# Changing a minibinder against a nucleoside 2-deoxyribosyltransferase

The target, a nucleoside 2-deoxyribosyltransferase from an unclassified Mesorhizobium: MNAKIYLAGPDVFSAKSFELGEKKKEICSKYGLVGLYPTDVIKYDRPLSRFEQGLYAYDTMETAMNECDAAIVNMTPYHGPSMDAGSAFEMGYMRAQNKPIFAYSNDGRLFAERVVGFWDGKITIRDTGDREDPQGMQVEEHDMIDNLMMASAVARSTGVLVSGHTNPTDIYTALEYFERCVELAANWFRRIK

The starting 63-residue minibinder: MLFLDLIEAMKKEKVKEAKIEIFKDGKGDKFVRIRVTFEGEKPDETIELVRPLWEVLAELLFN

The site centres on the target's V160–S163 strand, which the binder's third strand pairs with. Beside it, a target helix presents Y177, R180, L184, W188 and R191, while D143 and R156 offer further charges. Every structure and outcome here is a computed prediction, not a lab result.

Each mutant is built on the best design so far, called the incumbent. Changed residues always belong to the binder, and the partners they touch belong to the target.

## 1. E8N and P43G

Problem: E8, on the binder's helix, has no steady partner, while loop residue P43 rests on H165 and T166. Where does this mutant land relative to the starting design?

Solution: On par in the prediction, so the start remains the incumbent. N8 finds no partner either, and G43 gives up the proline's contacts, which suggests they contribute little.

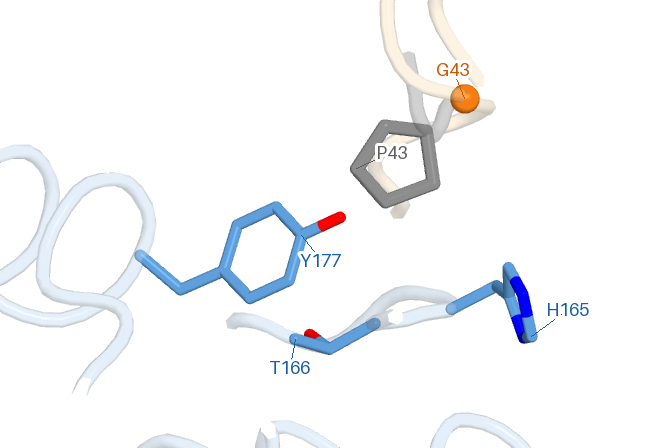
P43G near H165, T166 and Y177, with the old side chain gray, the new one orange and target residues blue. Throughout, dashed lines are the polar contacts of just the one model drawn; only those that persist from model to model count as bonds in the text.

## 2. M1Y and E48V

Problem: M1 lies against R191, and E48 pairs backbone to backbone with L161. Would you expect these changes to loosen the hold?

Solution: Yes, the modelled hold loosens. Y1 still meets R191 and V48 keeps the pairing, so the contacts do not explain the decline.

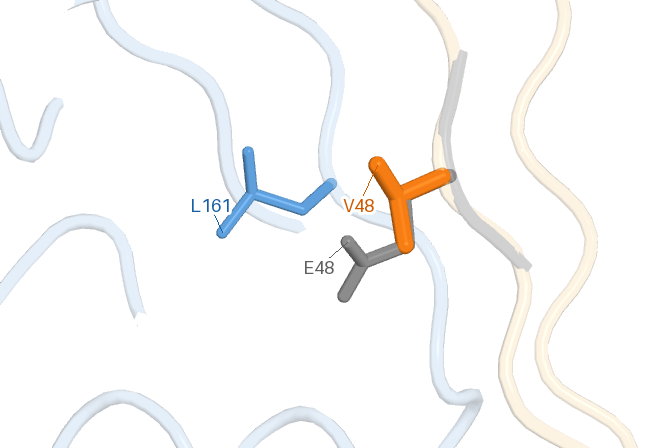
E48V beside the target's L161.

## 3. A18V and E45M

Problem: A18, in the first strand, has no steady partner. E45, in the third, lies against V162, Y177 and R180 and forms a salt bridge with R180. Does the mutant bind less or more avidly?

Solution: More avidly, by prediction, and it becomes the incumbent. M45 gives up the salt bridge, keeps all three neighbours and adds E176, while V18 stays off the interface. A flexible, uncharged chain may suit this partly greasy patch, although the two changes share the credit.

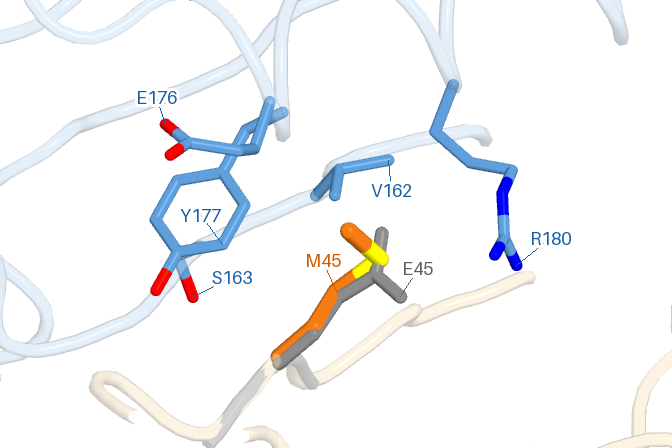
E45M among V162, E176, Y177 and R180.

## 4. A9M, E13K, D25K and P43V

Problem: A9 grazes R180, E13 and D25 form salt bridges with R180 and R156, and P43 rests on H165 and T166. Is this mutant going to bind worse?

Solution: Yes, it is predicted to be far worse. M9 reaches L184, but K13 loses its partner, K25 puts a positive charge near R156, and V43 only skims its surroundings. Reversing two charges that complemented arginines is the likeliest cost.

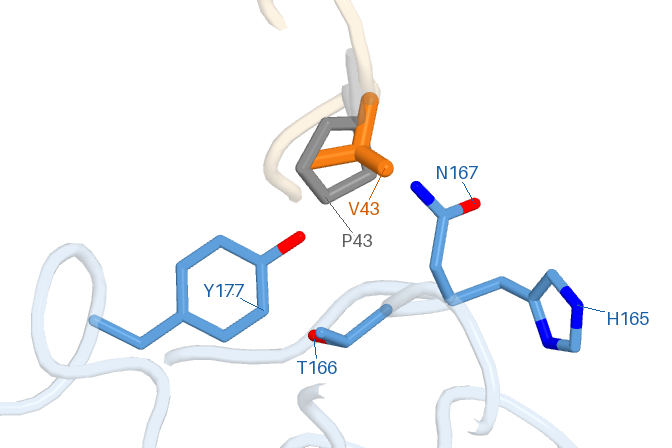
P43V near H165, T166, N167 and Y177.

## 5. M1L, E13K, R33I and R51M

Problem: M1 touches R191 and E13 pairs with R180. R33, in the second strand, forms a salt bridge with D143, and R51 hydrogen-bonds to the S157 and T158 backbone. Where does the mutant land?

Solution: Far below the incumbent, with no reliable placement predicted. Three polar links are removed together, which may be too many to spare.

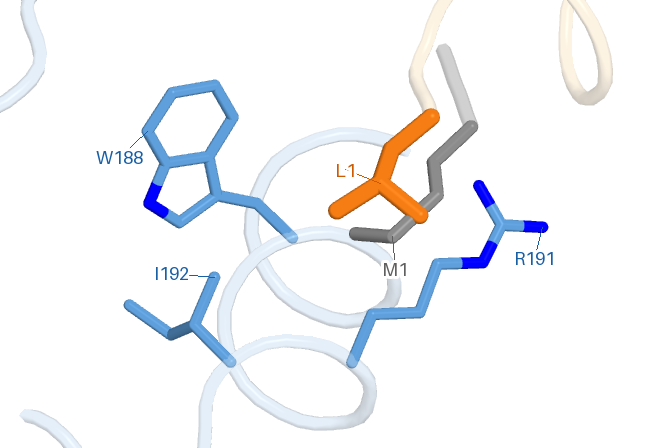
M1L near W188, R191 and I192.

## 6. A9G, D25T, R33K and R51N

Problem: A9 brushes R180, D25 pairs with R156, R33 holds D143, and R51 bonds to S157 and T158. Would you expect a looser hold?

Solution: Yes, far looser in the model, which cannot settle on a complex. Lysine keeps arginine's charge but has fewer hydrogen-bond donors, asparagine lacks its reach, and threonine drops the charge facing R156. Any of these could contribute.

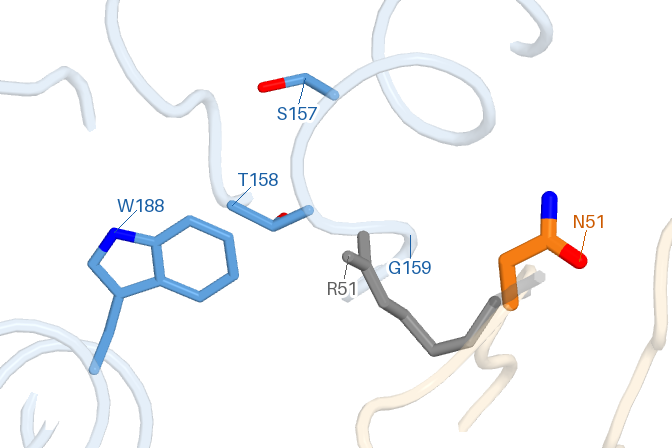
R51N near S157, T158, G159 and W188.

## 7. I47K, E48Q, L49M and V50T

Problem: Along the third strand, I47 contacts V162 and R180, E48 pairs with L161, L49 skims T158–V160, and V50 touches A155 and pairs with G159. Is binding less or more avid?

Solution: Much less avid, the prediction says, and the binder's position becomes uncertain. K47 is a plausible culprit, since it would bring a positive charge between a valine and an arginine.

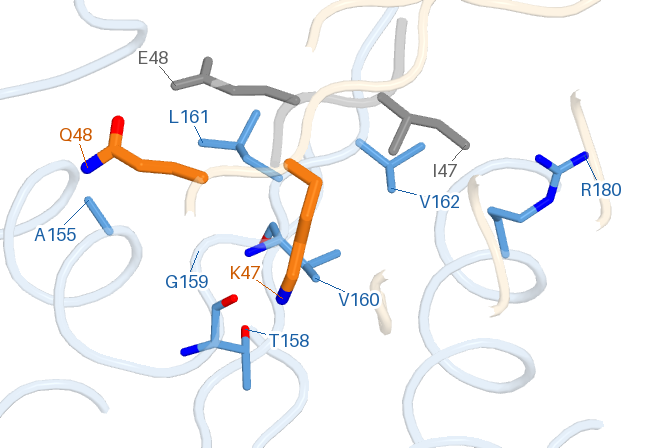
E48Q and I47K laid onto the earlier design's pose, near L161, V162 and R180.

## 8. R35K, M45A, T46V and E48A

Problem: R35 forms a salt bridge with D143, and M45 lies among V162, E176, Y177 and R180. T46 and E48 pair with the backbone of S163 and L161. Will this mutant bind worse?

Solution: Yes, far worse by computation, with no dependable structure for the complex. Alanine cannot cover what methionine did, though the other changes may also matter.

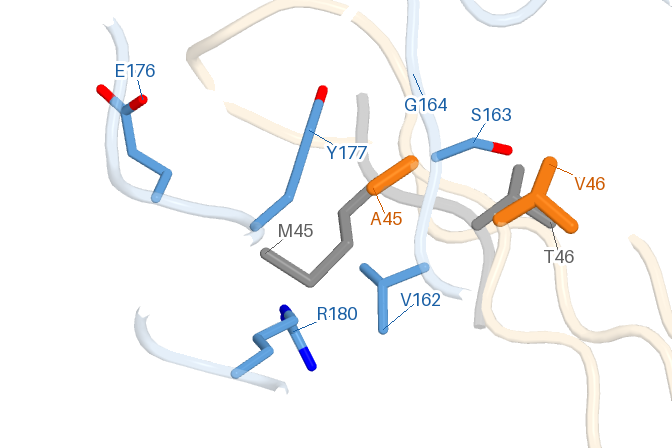
M45A and T46V near V162, S163, Y177 and R180.

## 9. E13Y and L49I

Problem: E13 has its salt bridge with R180, and L49 lightly touches T158–V160. Where does this pair land?

Solution: Below the incumbent in the prediction. Y13 has no steady partner, I49 remains peripheral, and the neighbouring I47 slips off R180. The missing salt bridge is a reasonable suspect.

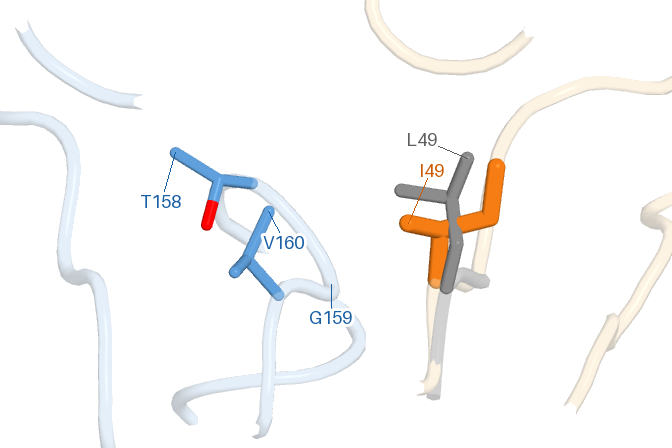
L49I beside T158, G159 and V160.

## 10. M1Q, P43S, M45I and I47E

Problem: M1 meets R191, P43 rests on H165 and T166, M45 spans four target residues, and I47 contacts V162 and R180. Does the hold loosen?

Solution: Yes, the computed hold loosens greatly. Q1 keeps a backbone bond to R191, and S43 bonds to H165. E47 gains a salt bridge with R180, but E13 loses its own, and I45 touches only Y177. The new bridge seems merely to replace an old one while packing shrinks.

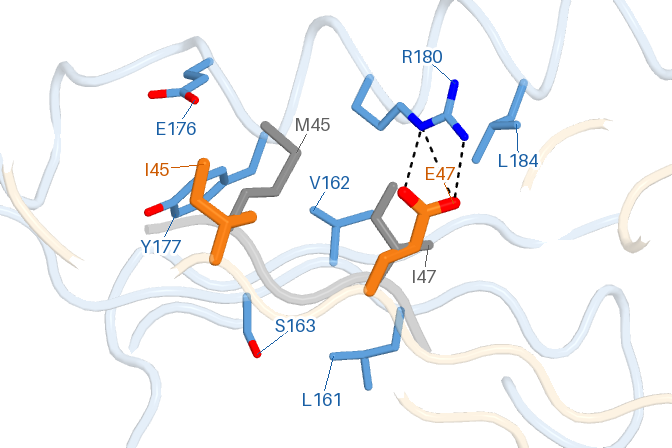
M45I and I47E near V162, E176, Y177 and R180.

## 11. I47V and R51Q

Problem: I47 sits against V162 and R180, and R51 bonds to the S157 and T158 backbone. Does the mutant bind less or more avidly?

Solution: Less avidly, as modelled. V47 reaches only V162, Q51 has no steady partner, and the binder's L2 loses T158 and V160. Both replacements are probably too small for their posts.

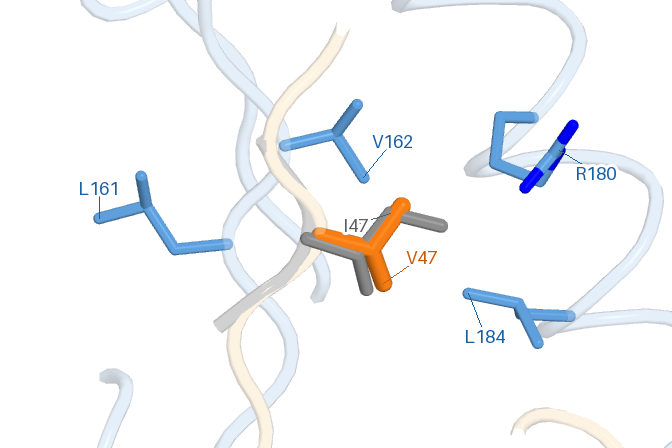
I47V near L161, V162, R180 and L184.

## 12. T46Y and I47Y

Problem: T46 pairs with the S163 backbone, and I47 contacts V162 and R180. Are two tyrosines going to bind worse?

Solution: Yes, far worse in the prediction. Y46 keeps the pairing and adds a bond to G108, while Y47 trades R180 for L184. Elsewhere, the binder's R35 loses D143 and its D44 loses a backbone bond to Y177, so the rings may push the binder out of position.

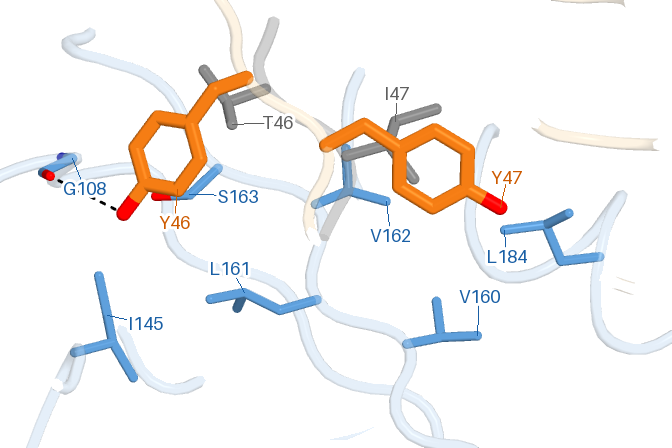
T46Y and I47Y near G108, V162, S163 and L184.

## 13. M45R and E48D

Problem: M45 nestles against V162, E176, Y177 and R180, and E48 pairs with L161. Where does the mutant land?

Solution: Far below the incumbent, with no convincing complex predicted. R45 would put a positive charge next to R180, and aspartate is generally a poor strand former.

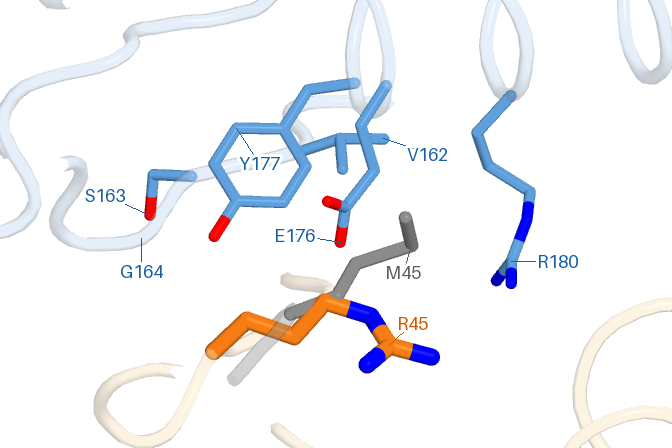
M45R among V162, E176, Y177 and R180.

## 14. A9W and R33Y

Problem: A9 just reaches R180, while R33 grips D143 through a salt bridge and a backbone hydrogen bond. Would you expect the hold to loosen?

Solution: Yes, the predicted hold is far looser. W9 spreads over R180, E183 and L184, but Y33 lets go of D143 and the binder's L2 leaves T158 and V160. The lost bridge, the bulky tryptophan or both could be responsible.

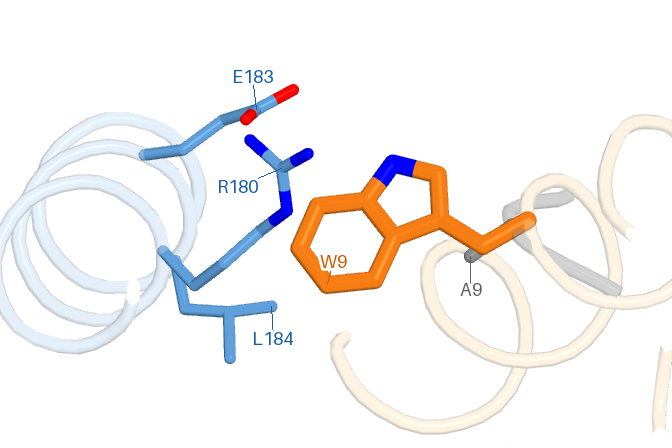
A9W facing R180, E183 and L184.

## 15. D5E and M45R

Problem: D5, on the helix, touches L184, bonds to N187 and forms a salt bridge with R191. M45 lies against V162, E176, Y177 and R180. Is binding less or more avid?

Solution: Far less avid in the model, and no trustworthy placement emerges. Both mutants carrying R45 end this way, which strengthens the suspicion against it without clearing E5.

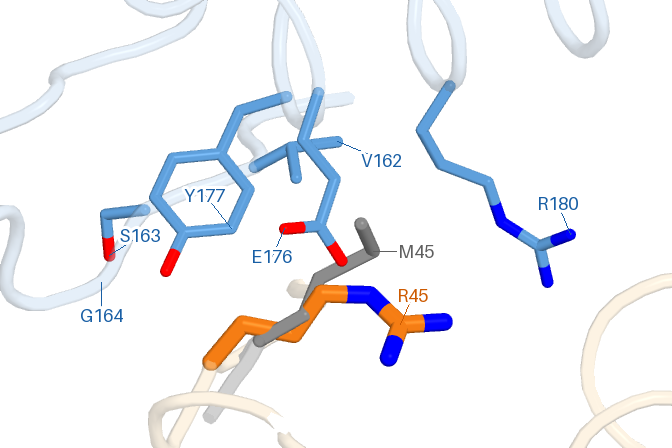
M45R near V162, S163, Y177 and R180.

## 16. L2F, D25Y, F38E and M45D

Problem: L2 sits among T158, V160, L184 and W188. D25 pairs with R156, F38 brushes R180, and M45 covers its four neighbours. Will this mutant bind worse?

Solution: Yes, computed binding is far worse, and the arrangement is uncertain. Phenylalanine may crowd the position 2 patch, Y25 cannot form a salt bridge, and D45 is shorter than either glutamate or methionine.

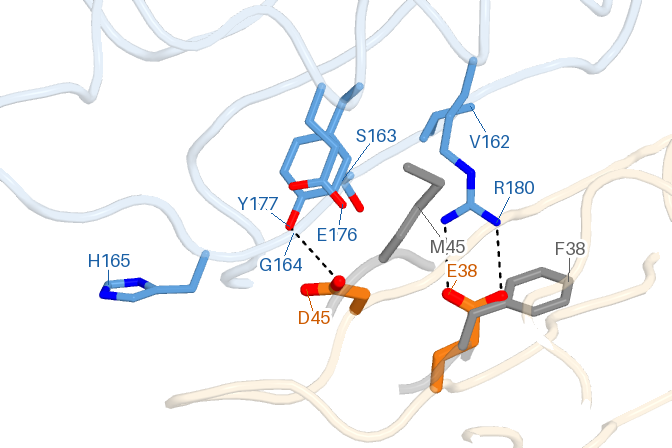
M45D and F38E near V162, E176, Y177 and R180.

## 17. D5S, R33Y, I47E and E48S

Problem: D5 engages L184, N187 and R191, R33 holds D143, I47 contacts V162 and R180, and E48 pairs with L161. Where does the mutant land?

Solution: Far below the incumbent, by prediction. S5 keeps N187 and S48 keeps L161, while E47 again gains a bridge to R180 as E13 loses one. With the bridges from positions 5, 33 and 35 also gone, the net loss of charge pairing probably dominates.

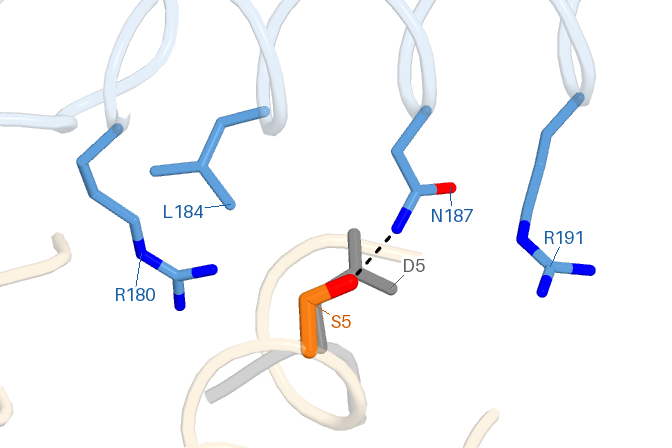
D5S near R180, L184, N187 and R191.

## 18. M1G, A9L, K11R and F31W

Problem: M1 touches and bonds to R191, A9 grazes R180, and K11 has no steady partner. F31, in the second strand, skims R156. Would you expect a looser hold?

Solution: No, the modelled hold tightens, and this mutant becomes the incumbent. L9 settles against R180 and W31 against R156, while G1 only brushes R191 and R11 stays uninvolved. Covering two arginines while keeping their salt bridges may explain the gain, though no change is tested alone.

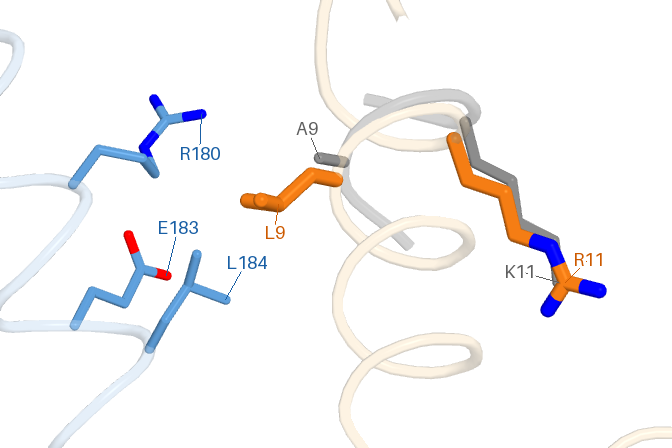
A9L and K11R, with the target's R180, E183 and L184.

## What this target wants

The best design overall is mutant 18, which carries M1G, A9L, K11R, A18V, F31W and E45M. It ranks above the start and has a confidently predicted interface.

Its sequence: GLFLDLIELMRKEKVKEVKIEIFKDGKGDKWVRIRVTFEGEKPDMTIELVRPLWEVLAELLFN

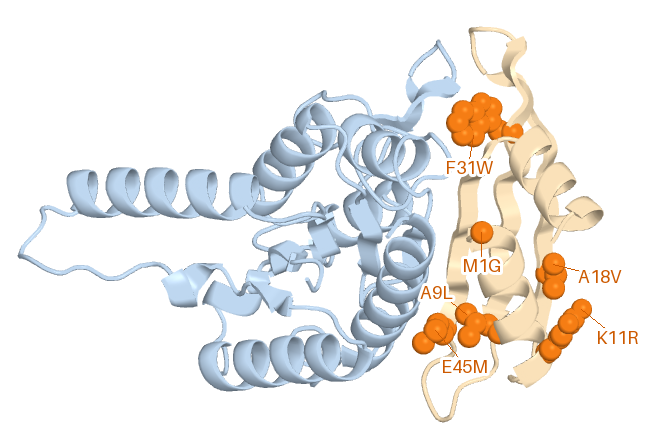
The final complex, with the target pale blue, the binder pale orange and side chains that differ from the start as orange spheres.

The predictions favor a binder that pairs its backbone at positions 46, 48 and 50 with the target's S163, L161 and G159. Beside that pairing, they favor medium-sized hydrophobic side chains: M45 and I47 against V162 and R180, and L2 against V160 and W188. L9 and W31 appear to add useful cover over the target's arginines.

Around this core, the favored designs keep complementary charges. The binder's D5, E13 and D25 face R191, R180 and R156, its R33 and R35 face D143, and its R51 reaches the backbone of S157 and T158.

Most changes come in groups, so blame is inferred. Still, the predictions argue against positive charges beside the target's arginines, giving up the D143 bridges, shorter side chains at 45 or 47, and paired tyrosines at 46 and 47.